# Fitting a nanobody to a Streptomyces serine/threonine protein kinase

How does a binder grip a surface where small, partly greasy side chains lie among charged ones? This site on a Streptomyces serine/threonine protein kinase consists largely of strands and loops, with threonines and valines alongside acidic and basic residues. A nanobody has to cover the nonpolar atoms while leaving the polar groups either a partner or access to water.

The target sequence, which may be a single domain of the kinase: MSDTATVAPGSDGGDVPEGYLGVWDARVDGAGTHRLTLTQGRVGDRVLTLVADGADHHCVYAASLARKPDAEGPLRLTATTVTSGAPLSSCAPGNPTTLALVPDGHLRQTGQPGTTAVTYSRSGSG

The starting nanobody: EVQLVESGGGLVQPGGSLTLSCAASGSSFLILTMAWYRQAPGKKRELVAGITDRGNPFYMDSVKGRFTISRDNAKNSVYLQMNSLRAEDTAVYYCTAMAYSRERKTVSDYWGQGTLVTVSS

This is the structural model for those sequences.
């Protein structure tokens, strides 16, 4: 009983803090959508699946946890790889990004300085 | 565990039509994407079409305009309407699902057993 409830982030066998896990949605430029799913893993493990949809493309990307995060993050992710696409030629691997929970409960994905951040909301039932 | 049951395969003449169906079942999962893959003898398995839980369909170029995918979220089912079938569409068609487990905090791909489509004179 003493080993339950207030377990520190990452103590369930992985390095991703609990508040990051799950499914996140964003609208992006050009009426596109991103669905970002975070799963538990250790440094080097695939922890991100990103589904990017637009009018003429469907792309699925994966990325791994690049560094062990602090208790509150941020998560530093590797460059993405393309795991599937339709058409595949429209799916280019992305650069490394960083994910951070912001105080209002959103997830903010940032890349290189000067690039546009993407803000995700936790996926609801609808 | 997500279980997928396909149906609707069979023998059809060139130019004909078939509808494939796939029903997904399982508790404690969010089924994010359902898709169809196909594999002809001696060839690699290839994506044919899919649809997200938000209703966004996607297709390989070779089937656009001939195949239409749809999804009934209330039944956790997807349907592939295949029209203007050609000999090169002959393959075993597999239903797949990408699903998130809140309990395990994992994303996994699940596969059905496959249904054979034969397009022959």
């Amino acid at each position: 009983m003493s080993d339950t409830a207030t377990v520190a982030p990452g103590s369930d066998g992985g390095d991703v803090p609990e508040g990051y896990l799950g499914v996140w949605d964003a609208r992006v430029d050009g009426a596109g959508t991103h669905r970002l799913t975070l799963t538990q893993g250790r440094v080097g493990d695939r922890v991100l699946t990103l589904v990017a949809d637009g009018a003429d493309h469907h792309c699925v990307y994966a990325a791994s946890l690049a560094r062990k995060p602090d208790a509150e993050g941020p998560l530093r992710l590797t460059a993405t790889t393309v795991t599937s696409g339709a058409p595949l030629s429209s799916c280019a691997p992305g650069n490394p990004t960083t994910l951070a929970l912001v105080p209002d409960g959103h997830l903010r994905q940032t890349g290189q300085p000067g690039t546009t951040a993407v803000t995700y909301s936790r996926s609801g039932s609808g | 565990e997500v279980q997928l049951v396909e149906s609707g395969g069979g023998l059809v003449q060139p130019g004909g039509s078939l509808t494939l169906s796939c029903a997904a079942s399982g508790s404690s999962f969010l089924i994010l994407t359902m898709a169809w893959y196909r594999q002809a003898p001696g060839k690699k398995r290839e994506l044919v079409a899919g649809i997200t839980d938000r209703g966004n369909p996607f297709y390989m170029d070779s089937v656009k305009g001939r195949f239409t995918i749809s999804r009934d979220n209330a039944k956790n089912s997807v349907y592939l309407q295949m029209n203007s079938l050609r000999a090169e569409d002959t393959a075993v068609y597999y239903c797949t699902a990408m699903a998130y487990s809140r309990e395990r905090k994992t994303v996994s791909d699940y596969w059905g057993q496959g249904t054979l489509v034969t397009v022959s004179s």

All structures and binding outcomes here are computed predictions, and none is measured at the bench. Residues are numbered sequentially along each chain, without an antibody numbering scheme.

At the start, the binder's CDR1 loop rests Leu32 against target Arg35. In CDR2, Asp53 and Arg54 form salt bridges with target Arg35 and Asp25 respectively, and Phe58 lies against target His58 and Ala86. In CDR3, Tyr100, Lys105 and Val107 meet a patch that includes target Glu18, Leu21, Val23 and Thr37. Each swap is made on the best design so far and compared with it.

## 1. Arginine 54 to aspartate

What happens when the charge at binder position 54, in CDR2, is reversed?

Predicted binding is about the same with aspartate, so the starting design stays. Arg54 pairs with target Asp25 but also sits near the like charge of target Arg35. With Asp54, the nanobody adopts a different pose, and the new residue lies against target Arg67. The tie therefore compares different arrangements and does not show that the original salt bridge is dispensable.

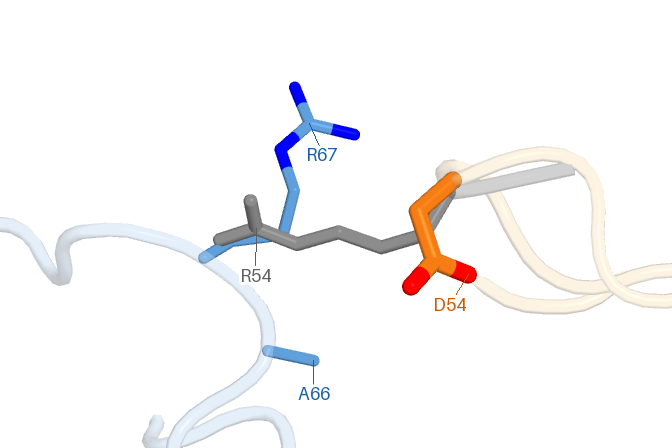
Arginine 54 (gray) to aspartate (orange), with the old binder laid onto the new pose and target Ala66 and Arg67 in blue. The close-ups each come from a single predicted structure, whose polar contacts are dashed; only those that persist from model to model count as bonds in the text.

## 2. Valine 107 to leucine

How does a longer hydrocarbon side chain fare at this CDR3 position?

Leucine gives higher predicted affinity, and this becomes the best design so far. Val107 touches target Thr37 and Thr39, whereas Leu107 touches Thr37 and Thr49. Each threonine offers a methyl group for nonpolar contact, and leucine's extra reach probably makes a better fit among them.

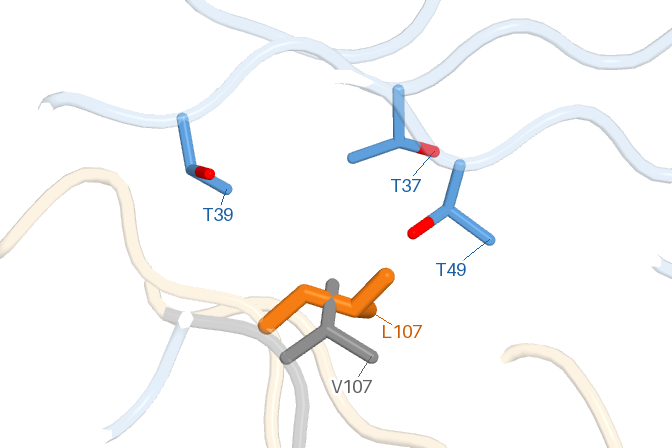
Valine 107 to leucine, with target Thr37, Thr39 and Thr49.

## 3. Leucine 107 to asparagine

What if the binder's new leucine gives way to a polar residue of similar shape?

Asparagine is strongly disfavored by the calculation. Leucine's contacts with target Thr37 and Thr49 have no clear replacement, because the nanobody can no longer be placed reliably. A plausible reason is that an amide pays heavily to shed water unless it finds hydrogen-bond partners.

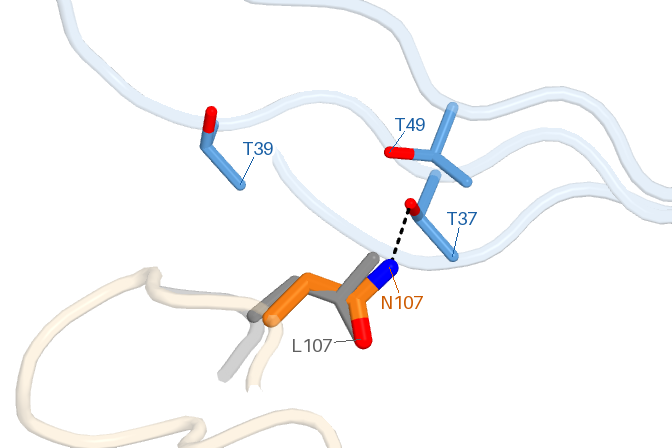
Leucine 107 to asparagine, with target Thr37, Thr39 and Thr49.

## 4. Arginine 104 to lysine

Does it matter which positive residue occupies position 104 of CDR3?

Lysine leaves predicted affinity essentially unchanged, and the swap is not kept. Arg104 only grazes target Pro9, and Lys104 makes no consistent contact. A conservative change at the fringe of the interface seems to have little to gain or lose.

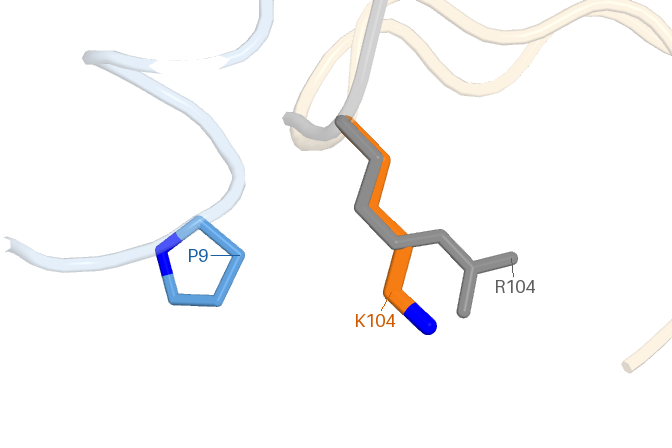
Arginine 104 to lysine, with target Pro9.

## 5. Arginine 54 to leucine

What follows from making this CDR2 side chain nonpolar?

Predicted binding is weaker with leucine. The swap removes the like charge near target Arg35, but also the salt bridge to target Asp25. The pose changes, leaving Leu54 in faint contact with target Ala66 and Arg67. Any relief from repulsion apparently fails to repay what is lost.

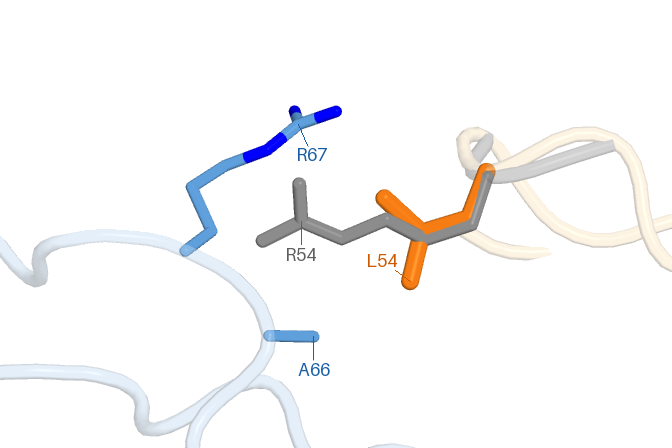
Arginine 54 to leucine, with the old binder laid onto the new pose and target Ala66 and Arg67 drawn.

## 6. Threonine 106 to arginine

How does a long, charged side chain do at position 106 of CDR3?

Arginine lowers predicted affinity. Thr106 sits against target Pro9, while Arg106 merely brushes target Thr39. The compact threonine may suit the proline ring better than a flexible chain that finds no charged partner.

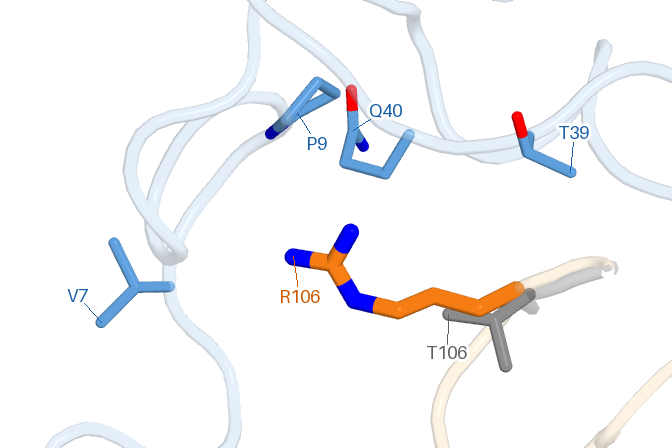
Threonine 106 to arginine, with target Val7, Pro9, Thr39 and Gln40.

## 7. Tyrosine 100 to alanine

What is the effect of trimming this CDR3 aromatic residue to a methyl group?

With alanine, predicted binding is far weaker. Tyr100 lies across target Gly22, Val23 and Thr37 and forms a hydrogen bond to the Gly22 backbone. The alanine design yields no dependable pose. Glycine leaves its backbone accessible to a broad ring, and alanine is presumably too small to cover that surface.

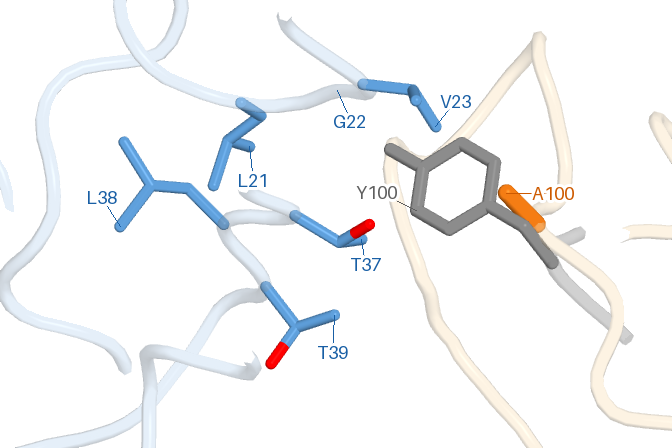
Tyrosine 100 to alanine, with target Leu21 to Val23 and Thr37 to Thr39.

## 8. Leucine 107 to serine

How does a small hydroxyl side chain compare with leucine in CDR3?

The calculation disfavors serine by a wide margin. Where Leu107 meets target Thr37 and Thr49, the serine design has no trustworthy placement. Serine could in principle hydrogen-bond to threonine, but it likely lacks the reach and nonpolar surface needed here.

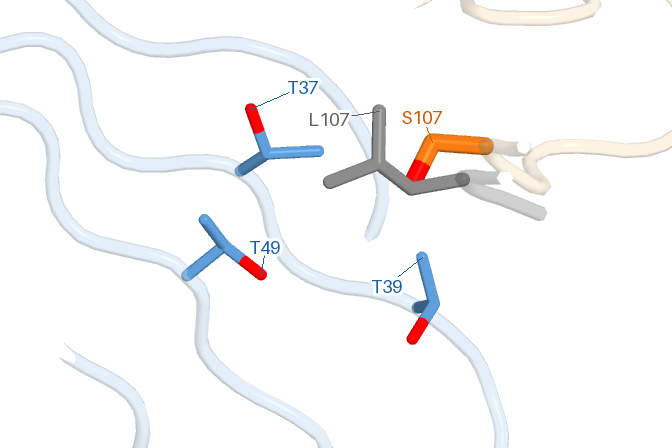
Leucine 107 to serine, with target Thr37, Thr39 and Thr49.

## 9. Tyrosine 100 to leucine

What if binder position 100 carries a sizeable hydrophobic group without a ring?

Predicted affinity is much lower with leucine. Leu100 only skims target Val23, Thr37 and Thr39, and tyrosine's close contact and hydrogen bond with target Gly22 are gone. Hydrophobicity alone appears insufficient, although neither this swap nor alanine separates the ring's contribution from the hydroxyl's.

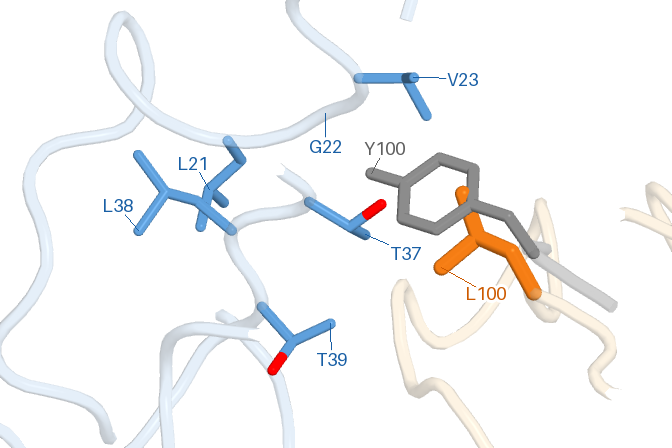
Tyrosine 100 to leucine, with target Leu21 to Val23 and Thr37 to Thr39.

## 10. Threonine 106 to valine

What does exchanging a hydroxyl for a methyl do at this CDR3 position?

Valine is disfavored by the calculation. Despite its similar shape, it gives up threonine's contact with target Pro9 for a light touch on target Thr39, as arginine does. Compactness is thus not the whole explanation. The hydroxyl may help set the loop's shape, but the contacts do not establish this.

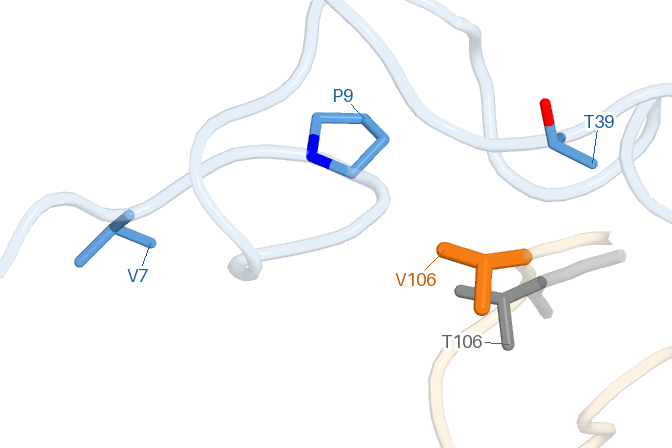
Threonine 106 to valine, with target Val7, Pro9 and Thr39.

## 11. Leucine 107 to threonine

How does a binder threonine fare opposite the target's own threonines?

Predicted binding is far weaker with threonine. No credible pose emerges to replace leucine's fit against target Thr37 and Thr49. Threonine is about the size of the starting valine, which does support a pose, so its polarity is probably part of the problem.

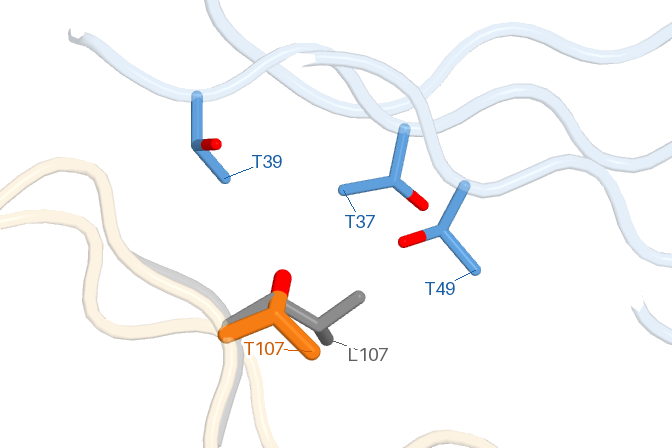
Leucine 107 to threonine, with target Thr37, Thr39 and Thr49.

## 12. Leucine 30 to histidine

What happens when a polar ring enters CDR1 at position 30?

Histidine makes no real difference to predicted affinity, and leucine stays. Leu30 has glancing contacts with target Val23 and Ser125, and His30 has similarly light ones with target Arg35, Ser123 and Gly126. Neither seems engaged enough to matter.

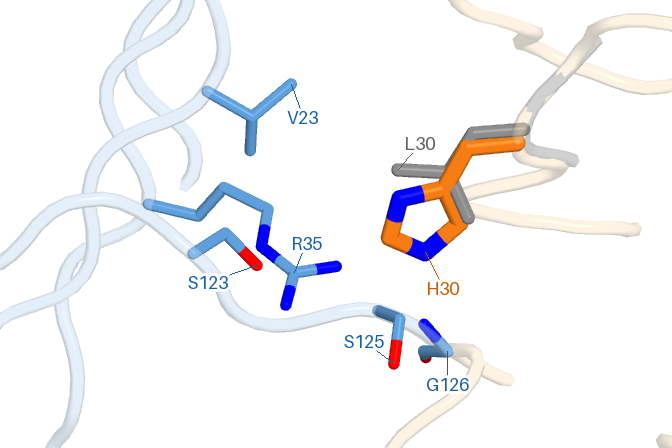
Leucine 30 to histidine, with target Val23, Arg35, Ser123, Ser125 and Gly126.

## 13. Threonine 52 to leucine

What does added nonpolar bulk do at position 52 of CDR2?

The calculation is indifferent to leucine, so it is not carried forward. Thr52 lightly touches the target's Asp53 and His58, while Leu52 sits more firmly against that aspartate. Closer contact need not help, perhaps because a hydrocarbon offers nothing to a carboxylate's charge.

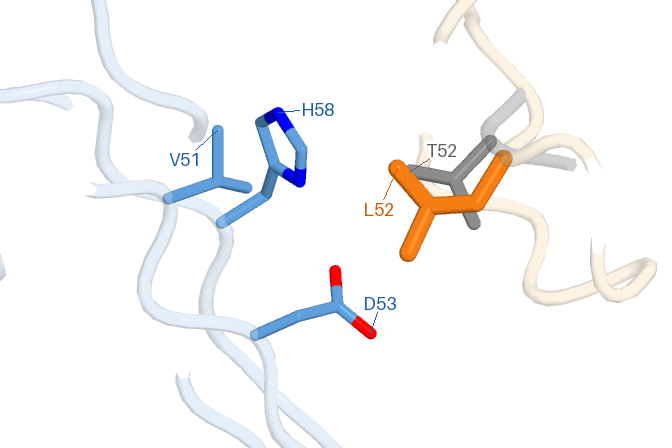
Threonine 52 to leucine, with target Val51, Asp53 and His58.

## 14. Leucine 107 to lysine

What if this CDR3 side chain is longer and ends in a positive charge?

Lysine sharply lowers predicted affinity. The binder's placement becomes uncertain, so no new contacts can be assigned. Leucine's partners, target Thr37 and Thr49, are neutral, and burying an ammonium group against them would likely be costly.

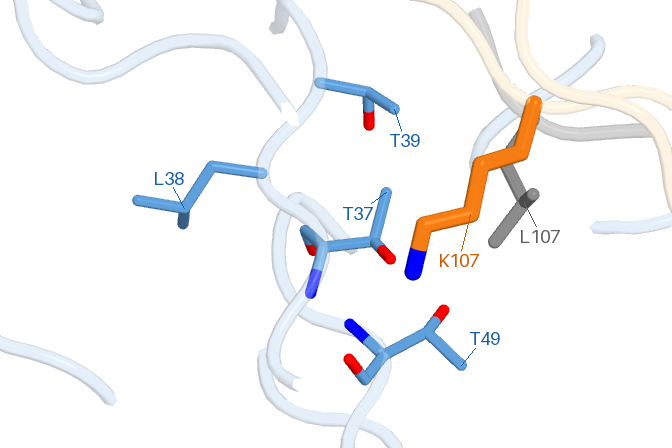
Leucine 107 to lysine, laid onto the earlier design's pose, with target Thr37, Leu38, Thr39 and Thr49.

## 15. Tyrosine 59 to proline

How does the end of CDR2 respond to a residue that constrains the backbone?

Predicted binding holds roughly level with proline, and tyrosine is retained. Tyr59 only just reaches target Ala86, and Pro59 has no persistent contact. Unlike binder Tyr100, this tyrosine appears to contribute little to the interface.

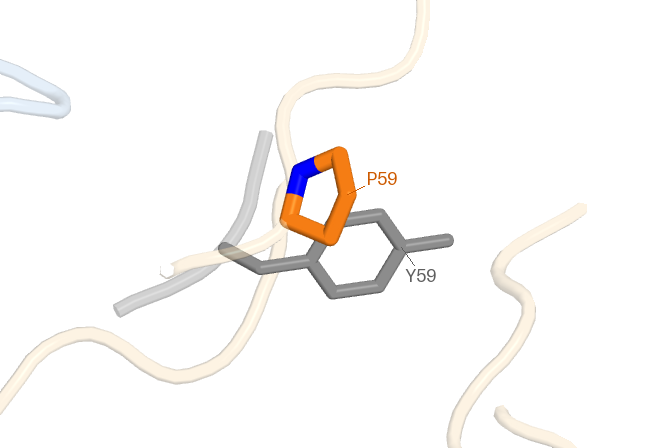
Tyrosine 59 to proline, with no target residue near enough to be drawn.

## 16. Leucine 107 to arginine

How does a flat, hydrogen-bonding guanidinium group do at binder position 107?

Arginine is heavily disfavored by the calculation. In place of leucine's seat on target Thr37 and Thr49, there is no well-defined complex. As with lysine, extra length and an unpaired charge probably suit this neutral patch poorly.

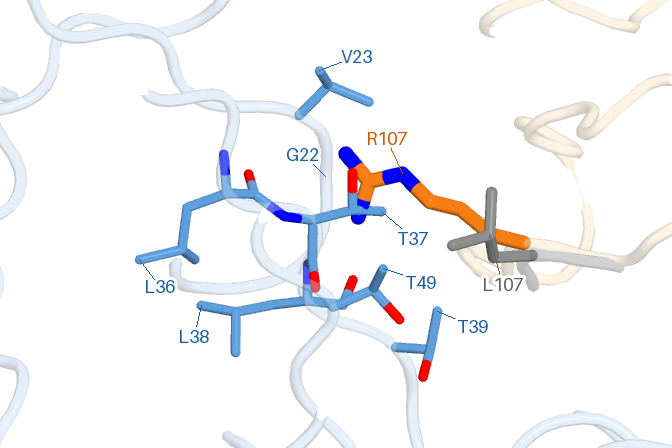
Leucine 107 to arginine, laid onto the earlier design's pose, with target residues including Thr37, Thr39 and Thr49.

## 17. Arginine 54 to threonine

What comes of a short, neutral, polar residue at this CDR2 position?

Predicted binding is much weaker with threonine. It cannot reproduce arginine's salt bridge to target Asp25, and no convincing pose is found. None of the replacements at position 54 clearly preserves the original pose, suggesting that arginine helps orient the binder. The contacts do not explain why threonine fares so much worse than aspartate.

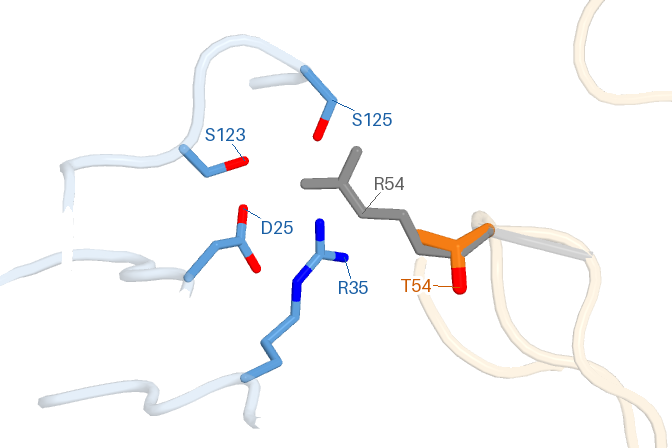
Arginine 54 to threonine, laid onto the earlier design's pose, with target Asp25, Arg35, Ser123 and Ser125.

## 18. Lysine 105 to tyrosine

What happens when a charged CDR3 residue becomes an aromatic one with a hydroxyl?

Predicted binding is stronger with tyrosine, and the swap is kept. Lys105 forms a salt bridge with target Glu18 and rests on target Leu21. Tyr105 keeps both partners, now meeting Glu18 through a hydrogen bond. It also lies against target Gln40, and their backbones hydrogen-bond to each other. Elsewhere, binder Tyr100 gains a hydrogen bond to the backbone of target Leu38. The ring may seat the whole loop more snugly, outweighing the lost charge pair.

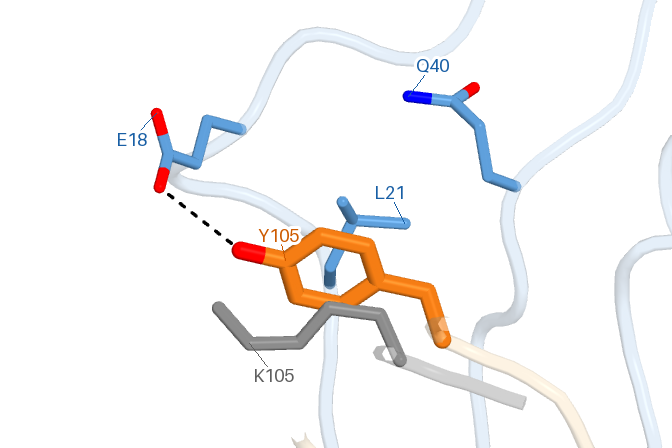
Lysine 105 to tyrosine, with target Glu18, Leu21 and Gln40.

## What this target wants from a binder

The best design overall carries valine 107 to leucine and lysine 105 to tyrosine. Its predicted binding is far stronger than that of the starting nanobody, though the modelled interface is only moderately confident.

Its sequence: EVQLVESGGGLVQPGGSLTLSCAASGSSFLILTMAWYRQAPGKKRELVAGITDRGNPFYMDSVKGRFTISRDNAKNSVYLQMNSLRAEDTAVYYCTAMAYSRERYTLSDYWGQGTLVTVSS

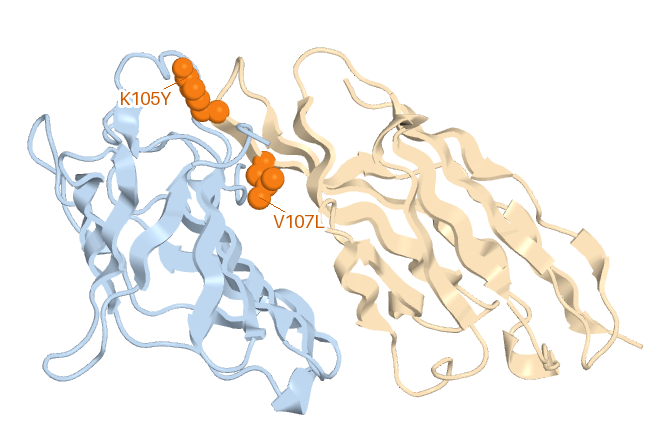
The whole final complex, with the target in pale blue, the binder in pale orange and the changed side chains, Tyr105 and Leu107, as orange spheres.

The predictions favor a CDR3 that combines nonpolar contact with hydrogen bonds to the target's backbone. At binder position 107 they favor leucine, against target Thr37 and Thr49, over the shorter valine. At position 100 they favor tyrosine, which covers target Gly22, Val23, Thr37 and Thr39 and bonds to the backbone of Gly22 and Leu38. At position 105 they favor tyrosine over lysine, engaging target Glu18, Leu21 and Gln40.

In CDR2, the favored design keeps Arg54 paired with target Asp25 despite the nearby target Arg35. Binder Asp53 bridges to that arginine, and binder Phe58 lies against target His58 and Ala86, although no swap tests either residue.

The calculations argue against polar or charged side chains at binder position 107, smaller aliphatic ones at 100, leucine or threonine at 54, and arginine or valine in place of Thr106. The swaps tried at the lightly engaged binder positions 30, 52, 59 and 104 leave predicted binding about where it is.